User: The target is a toxin from Bacteroidota, and the binder is a nanobody. How does the starting design sit on it?

Target sequence: MAKVILRQEAIDDLNDIWDYTFEKWSEKQADRYYLTLKFACMQIGENPELGKQYDGINSNLLGLRTGKHIIFYQQIAEDEIEIIRILHERMDLKNRIDE

Starting nanobody: QVQLVESGGGLVQAGDSLRVSCAGSGFESSYYQMGWFRQAPGKEREFVASIIGKFLVNYADSVRGRFTISRDNAESMMYLQMNSLKPEDTAVYYCAASTRGLLFGPSAEDYDYWGQGTQVTVSS

Backbone model:
């Protein structure tokens, strides 16, 4: 089981997703979706091969689709995974990841 | 230079509630994981709770359902609300911070900065 480290941008993404979901629907929906994303990040730590490759954006970049978002991550050491970004599936993924 | 200062400890009766606070200073915007640990006399420091961002919280099994961690980034404050206190909760409570956002990291070695602690004593 790999350690799962959230990059600051990914933490900010999670907070923004919660705020957006709260504003559009409800606190209950925001909490549920947030937990769904947290669980997906934990699953990546248990099986780093879950995501698909996004080589056209960056080498060794993987993305796991969860709900309306894609959790982008890389293996940064034998036992460490870094969550890079959590971006809406309709966003310009190349530009947002390269930020 | 990062400084963490705990407050709010004291002597309470079993079943009471108490809130301890952690004030941070010298920390710009670079520490993203904060946590509470506790150490009873003659025992090792043990994990109590941690928080990343707004709502990524983890709890030790011994406190789940009784304790609530929260933070106020605007005031650089972290809190631990302790309800239904038991004599076995008696300890020095330390706040800690890390510049790494480890999703689940209950180990003290993952934290870079530590406060001096605040005593919580729960009498029967």
């Amino acid at each position: 089981m790999a350690k799962v480290i959230l990059r600051q941008e990914a933490i900010d993404d999670l907070n923004d997703i919660w705020d957006y979901t709260f504003e559009k629907w409800s606190e209950k929906q925001a909490d549920r979706y947030y937990l769904t994303l947290k669980f997906a990040c934990m699953q990546i730590g248990e099986n780093p091969e879950l995501g698909k490759q996004y080589d056209g954006i960056n080498s060794n970049l993987l993305g796991l689709r969860t709900g309306k978002h894609i959790i982008f991550y890389q293996q940064i050491a034998e036992d460490e995974i870094e969550i890079i970004r959590i971006l809406h599936e309709r966003m310009d993924l190349k530009n947002r990841i390269d930020e | 230079q990062v400084q963490l200062v705990e407050s709010g400890g004291g002597l309470v009766q079993a079943g009471d509630s108490l809130r301890v606070s952690c004030a941070g200073s010298g920390f710009e915007s670079s520490y993203y994981q904060m946590g509470w640990f506790r150490q009873a006399p003659g025992k090792e420091r043990e994990f109590v709770a941690s928080i990343i961002g707004k709502f990524l919280v983890n709890y030790a099994d011994s406190v789940r359902g009784r304790f609530t961690i929260s933070r106020d980034n605007a005031e650089s404050m972290m809190y631990l609300q302790m309800n239904s206190l038991k004599p076995e909760d008696t300890a020095v409570y330390y706040c800690a911070a890390s510049t790494r956002g480890l999703l689940f990291g209950p180990s003290a070695e993952d934290y870079d900065y530590w406060g001096q602690g605040t005593q919580v004593t729960v009498s029967s």

Model: The structures and outcomes here all come from prediction, with no assay behind them. Numbering runs sequentially along each chain, with no antibody scheme.

CDR2 lies against the target's helices, contacting Ile11, Asn15, Trp18, Asp19, Tyr34 and Lys38. CDR3 runs along a target strand, pairing backbones with Val4 and Leu6, and also reaches the target's Cys41, Met42 and Glu80.

User: What does Y31E do in CDR1, where Tyr31 has no steady target contact?

Model: Predicted binding is essentially unchanged. Glu31 only grazes the target's Gln8, so this position probably contributes little. The starting design remains the current lead.

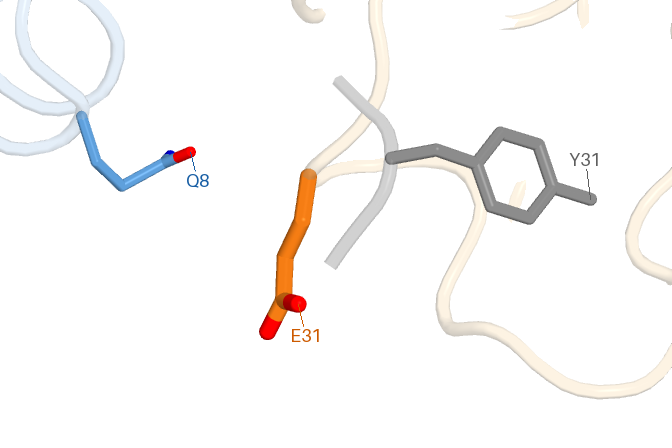
Y31E beside the target's Gln8, with the old side chain gray, the new one orange and target residues blue. These views use one predicted model apiece and draw its polar contacts as dashes; the description keeps to bonds found in a majority of the models.

User: And F55I with L102I? Phe55 packs against the target's Trp18 and Tyr34, and Leu102 against its Lys3.

Model: The variant is predicted to bind about as well, and is not kept. Both isoleucines retain those contacts, suggesting that another hydrophobic shape can serve. Elsewhere, the binder's Phe104 gains the target's Val4, while contacts with its Asn15 and Met42 are lost.

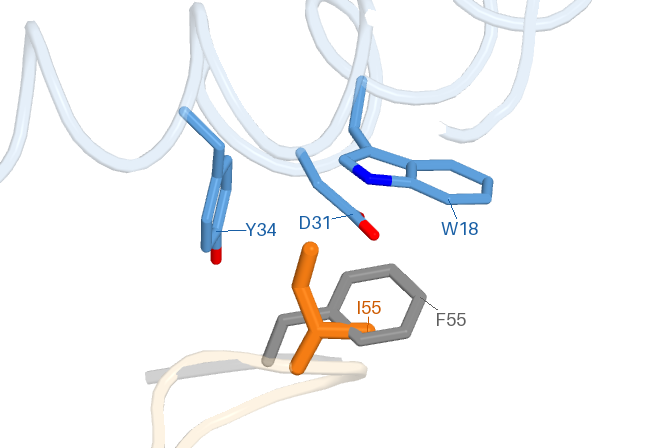
F55I with the target's Trp18, Asp31 and Tyr34.

User: What about N58D with L103S? Asn58 brushes the target's Lys38. Leu103 pairs backbones with the target's Val4 and packs against Val4, Leu6, Cys41 and Met42.

Model: This is predicted to bind far more weakly, with no reliable pose. A small, polar serine would leave that hydrophobic patch poorly filled, though N58D may also contribute.

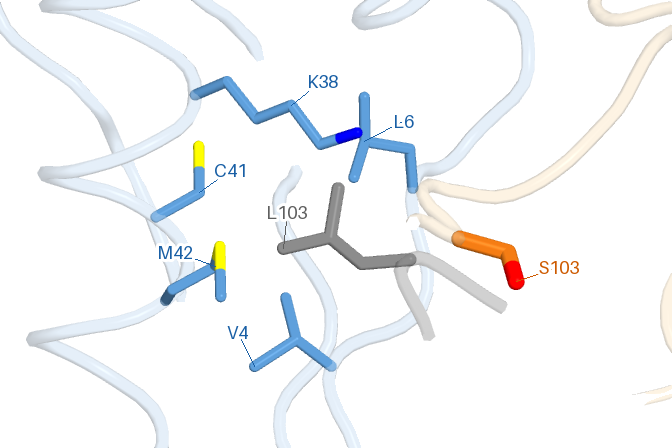
L103S among the target's Val4, Leu6, Lys38, Cys41 and Met42.

User: How does R100F with G101H fare? Arg100 rests on the target's Ile5 and forms a salt bridge with its Glu80, while Gly101 pairs backbones with its Leu6.

Model: Much weaker binding is predicted, and the nanobody's placement is uncertain. Phenylalanine cannot form the salt bridge, and histidine may crowd the paired strands. Either could be responsible.

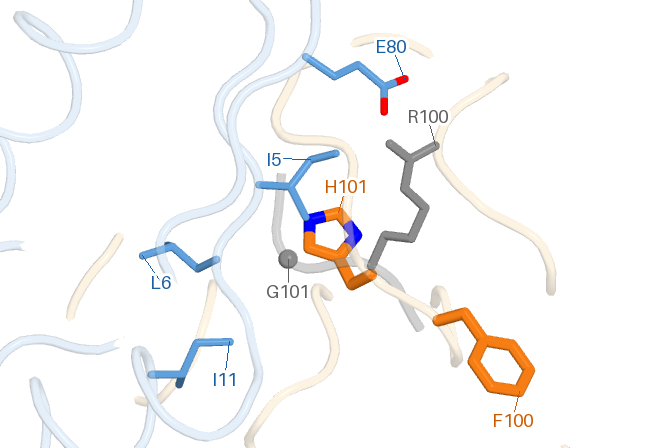
R100F and G101H overlaid on the earlier pose, near the target's Ile5, Leu6, Ile11 and Glu80.

User: Take F55Y with L103R. Phe55 lies on the target's Trp18 and Tyr34, and Leu103 on the patch around its Val4 and Cys41.

Model: The pair is predicted to bind far more weakly, and no trustworthy pose emerges. Burying arginine's charge among hydrophobic residues is probably costly, and tyrosine's hydroxyl may add to the penalty.

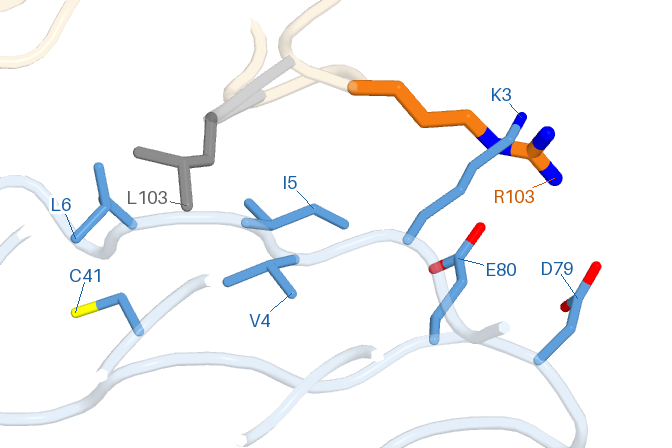
L103R overlaid on the earlier pose, with target residues including Val4, Leu6 and Cys41.

User: What happens with F55I and L56I? Phe55 contacts the target's Trp18 and Tyr34. Leu56 packs against its Tyr34 and Lys38, with a backbone hydrogen bond to Tyr34.

Model: This variant is predicted to bind more tightly and becomes the current lead. Ile55 keeps both packing partners and takes over the hydrogen bond to Tyr34, while Ile56 packs against the target's Leu14 and Tyr34. The binder's Phe104 gains the target's Lys38, although Leu103 loses some packing and Lys54 a hydrogen bond. The branched side chains may fit the helices better, but neither mutation is tested alone.

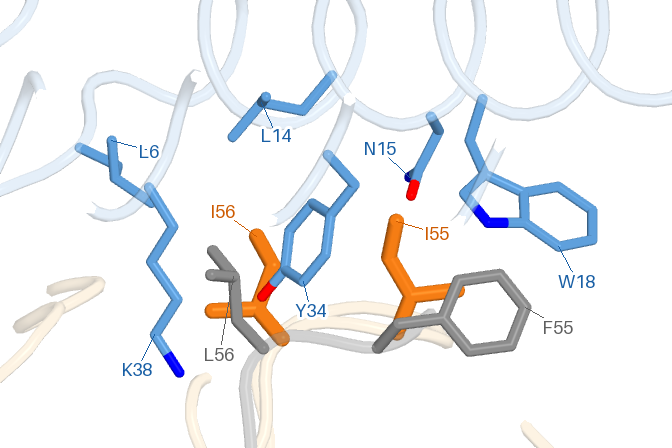
F55I and L56I with target residues including Leu14, Trp18, Tyr34 and Lys38.

User: How about R100K with L103I? Arg100 contacts the target's Ile5 and Glu80. Leu103, still paired with the target's Val4, now packs against Val4, Lys38 and Cys41.

Model: Although both mutations are conservative, the variant is predicted to bind much more weakly and has no dependable pose. Lysine's shorter reach or isoleucine's branching near the backbone may spoil the fit, so charge and hydrophobicity alone seem insufficient.

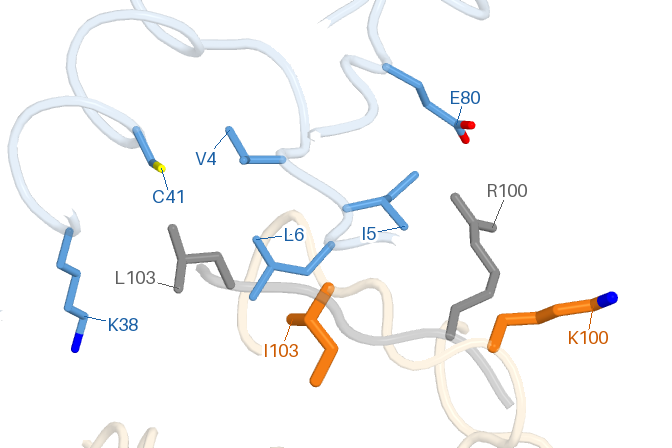
R100K and L103I overlaid on the earlier pose, with target residues including Val4, Ile5, Cys41 and Glu80.

User: And N58E with R100F? Asn58 now hydrogen-bonds to the target's Lys38, and Arg100 retains its Ile5 and Glu80 contacts.

Model: Predicted binding falls steeply, leaving the pose unresolved. Glutamate could in principle pair with Lys38, but any benefit is outweighed. Losing the Glu80 salt bridge is a plausible cause, though R100F again has a companion.

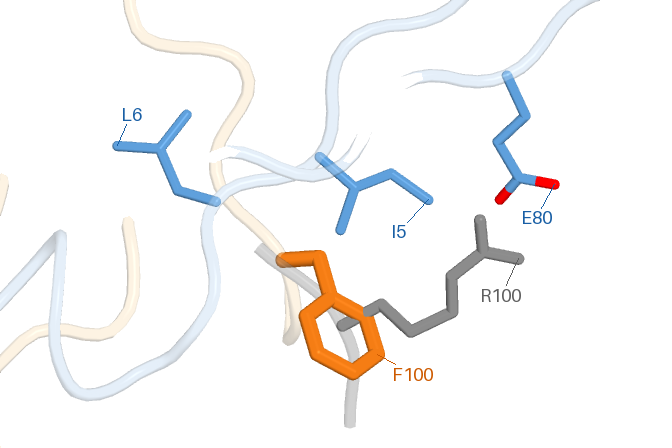
R100F near the target's Ile5, Leu6 and Glu80.

User: What does I55Y do alone? Ile55 packs against the target's Trp18 and Tyr34, and its backbone hydrogen-bonds to Tyr34.

Model: It is predicted to bind more weakly, without a convincing pose. Phenylalanine is accommodated here in the starting design, so the hydroxyl's polarity or added length is a likelier problem than the ring.

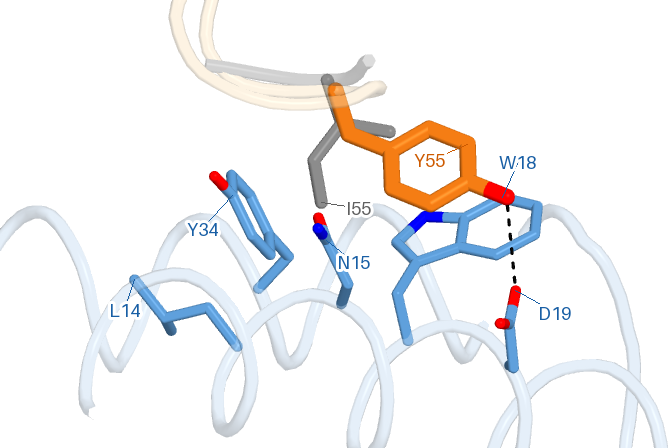
I55Y with the target's Leu14, Asn15, Trp18, Asp19 and Tyr34.

User: What of R100L with F104Q? Arg100 meets the target's Ile5 and Glu80, and Phe104 its Met1, Lys38 and Met42.

Model: The variant is predicted to bind far more weakly, and how it would sit is unclear. Leucine gives up the salt bridge and glutamine the aromatic packing, and their effects cannot be separated.

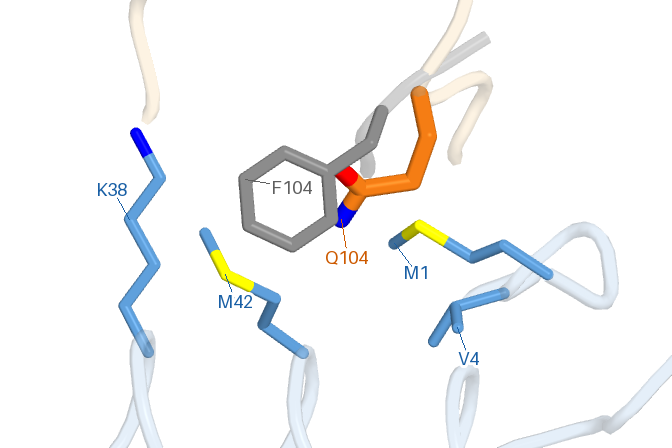
F104Q overlaid on the earlier pose, near the target's Met1, Val4, Lys38 and Met42.

User: And G101S, where the binder's glycine pairs backbones with the target's Leu6?

Model: Tighter binding is predicted, so this becomes the current lead. Ser101 preserves the pairing. The binder's Leu103 regains the target's Leu6 and Phe104 adds its Val4 and Cys41, while Ile55 loses its hydrogen bond. Serine is less flexible than glycine and may steady the loop in a strand-like shape.

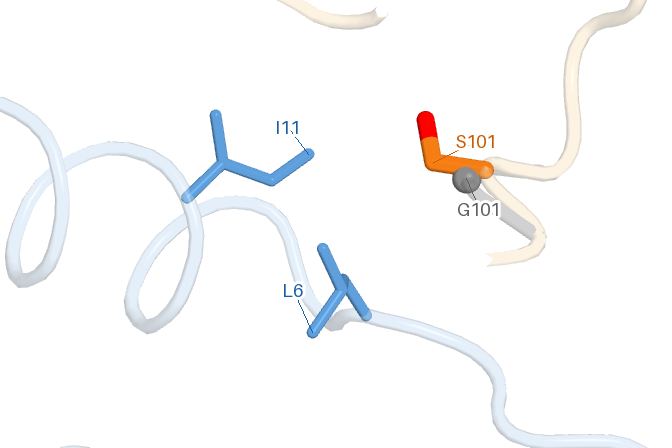
G101S beside the target's Leu6 and Ile11.

User: How does K54H with F104G compare? Lys54 forms a salt bridge with the target's Asp19, and Phe104 now contacts its Met1, Val4, Lys38, Cys41 and Met42.

Model: This is predicted to bind much more weakly, with no credible pose. Histidine is shorter and mostly uncharged, so it likely forfeits the salt bridge, while glycine removes the packing side chain entirely. Both may matter.

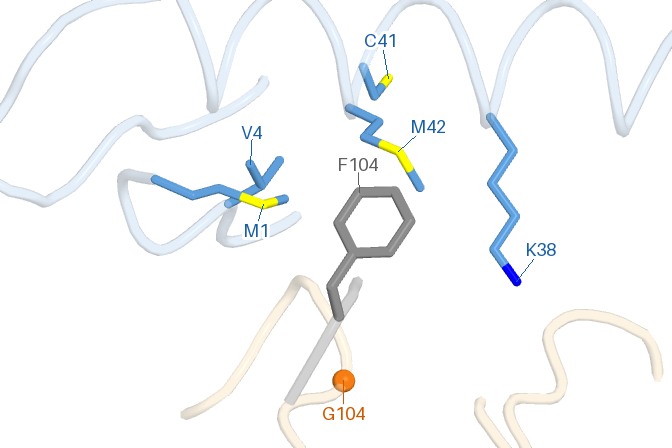
F104G overlaid on the earlier pose, with the target's Met1, Val4, Lys38, Cys41 and Met42.

User: What about K54R with L102I? Lys54 pairs with the target's Asp19, and Leu102 lies against its Lys3 and Ile5.

Model: Together they are predicted to bind more tightly, and both join the current lead. Arg54 keeps the salt bridge, and Ile102 packs against Lys3 only. Arginine's broad charged group may engage Asp19 better, and isoleucine suits strands, but the contacts do not show which helps.

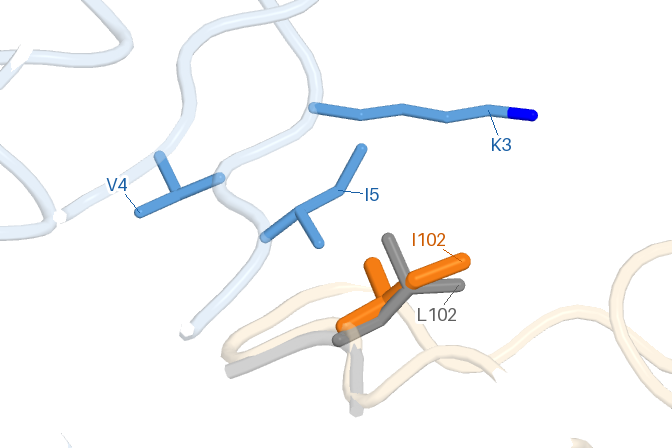
L102I beside the target's Lys3, Val4 and Ile5.

User: And Y31H with F104T? In the current lead, Tyr31 touches the target's Gln8, and Phe104 its Lys38 and Met42.

Model: The prediction shows no real difference, so the lead stands. His31 has no steady contact. Thr104 hydrogen-bonds to the backbone of the target's Val4 and packs against Val4 and Met42, while the binder's Leu103 regains Met42. These contacts may compensate for the missing ring.

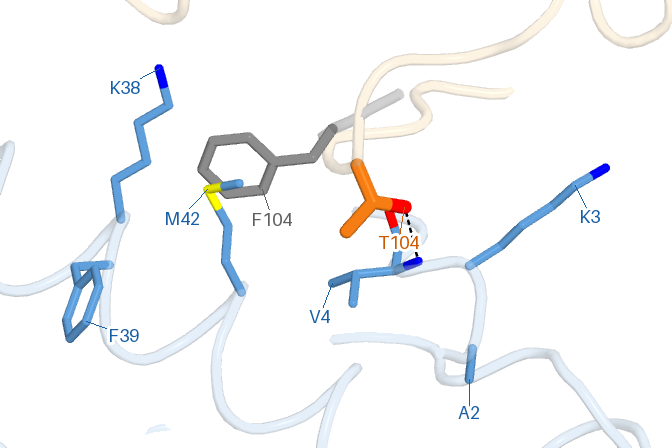
F104T with target residues including Val4, Lys38 and Met42.

User: What does D110E do to the salt bridge between the binder's Asp110 and the target's Lys3?

Model: Predicted binding stays level, and the mutation is not kept. Glu110 retains the bridge and adds packing against Lys3. A flexible lysine can probably accommodate either acid.

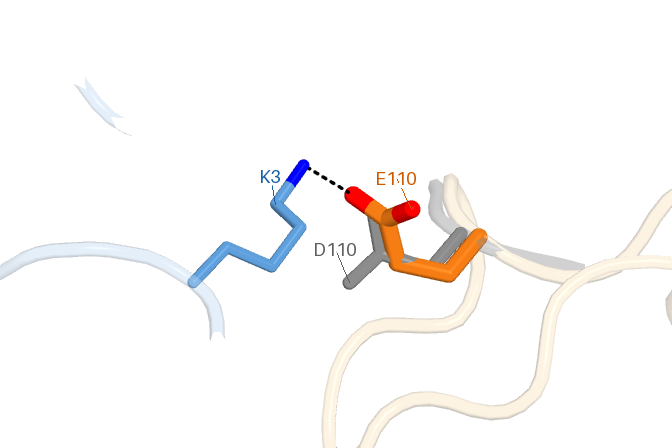
D110E beside the target's Lys3.

User: And V57L? Val57 hydrogen-bonds through its backbone to the target's Lys38.

Model: The variant is predicted to bind far more weakly and lacks a reliable pose. Leucine has the same backbone groups, so that contact does not explain the drop. Valine's compact, branched shape may help hold CDR2 in position.

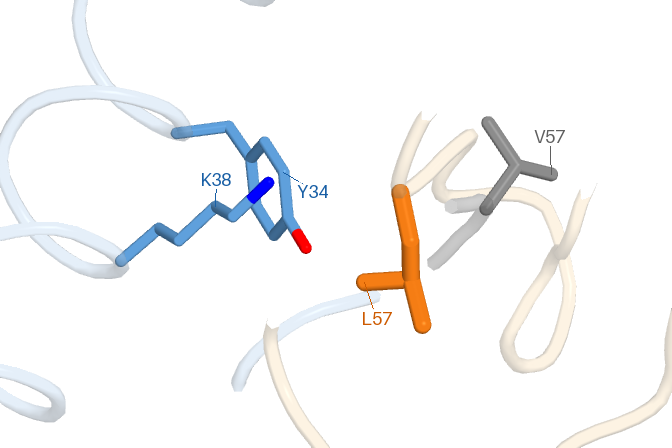
V57L near the target's Tyr34 and Lys38.

User: What about S29F in CDR1 with G105A in CDR3? Neither original residue steadily touches the target.

Model: This variant is predicted to bind more tightly and becomes the current lead. The new residues make no steady contact either, though the binder's Leu103 picks up the target's Met42. An indirect effect on loop shape is possible, but neither mutation can be credited alone.

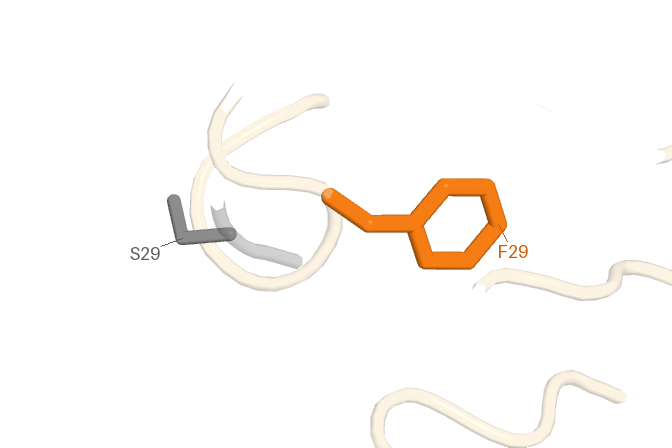
S29F, with no target residue close enough to be drawn.

User: And F104Y, with Phe104 now packing only against the target's Met42?

Model: It is predicted to bind about as tightly, so phenylalanine stays. Tyr104 only skims Met42, suggesting that the ring matters little in this design.

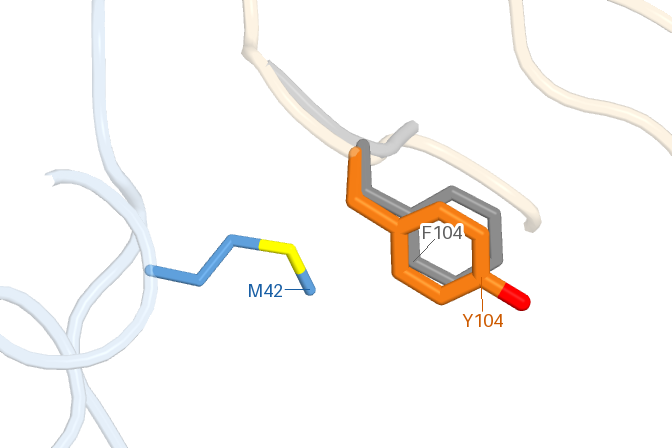
F104Y beside the target's Met42.

User: Which design is best overall, and what does this target want?

Model: The best carries S29F, K54R, F55I, L56I, G101S, L102I and G105A. It is predicted to bind far more tightly than the starting design, with a confidently modelled interface.

Final nanobody: QVQLVESGGGLVQAGDSLRVSCAGSGFEFSYYQMGWFRQAPGKEREFVASIIGRIIVNYADSVRGRFTISRDNAESMMYLQMNSLKPEDTAVYYCAASTRSILFAPSAEDYDYWGQGTQVTVSS

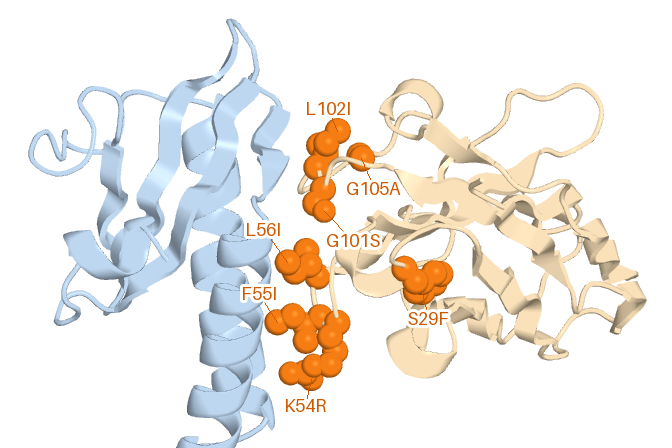
The final complex, with the target pale blue, the binder pale orange and side chains that differ from the start as orange spheres.

In CDR2, the predictions favor a positive charge at position 54, here arginine, facing the target's Asp19. They favor hydrophobic isoleucines at 55 and 56 against its Leu14, Trp18 and Tyr34, with Val57 and Asn58 hydrogen-bonding to its Lys38.

In CDR3, they favor backbone pairing with the target's Val4 and Leu6, through Leu103 and a small serine at 101. Leu103 also covers the target's Cys41 and Met42, Arg100 bridges to its Glu80, and Ile102 and an acid at 110 meet its Lys3. Binder positions 31 and 104 allow some variety, though glutamine and glycine at 104 appear only in pairs predicted to bind far more weakly.

The clearest things to avoid are tyrosine at 55 and leucine at 57. Replacing Arg100 or Leu103 also looks risky: every variant that does so is predicted to bind far more weakly, although each carries a second mutation.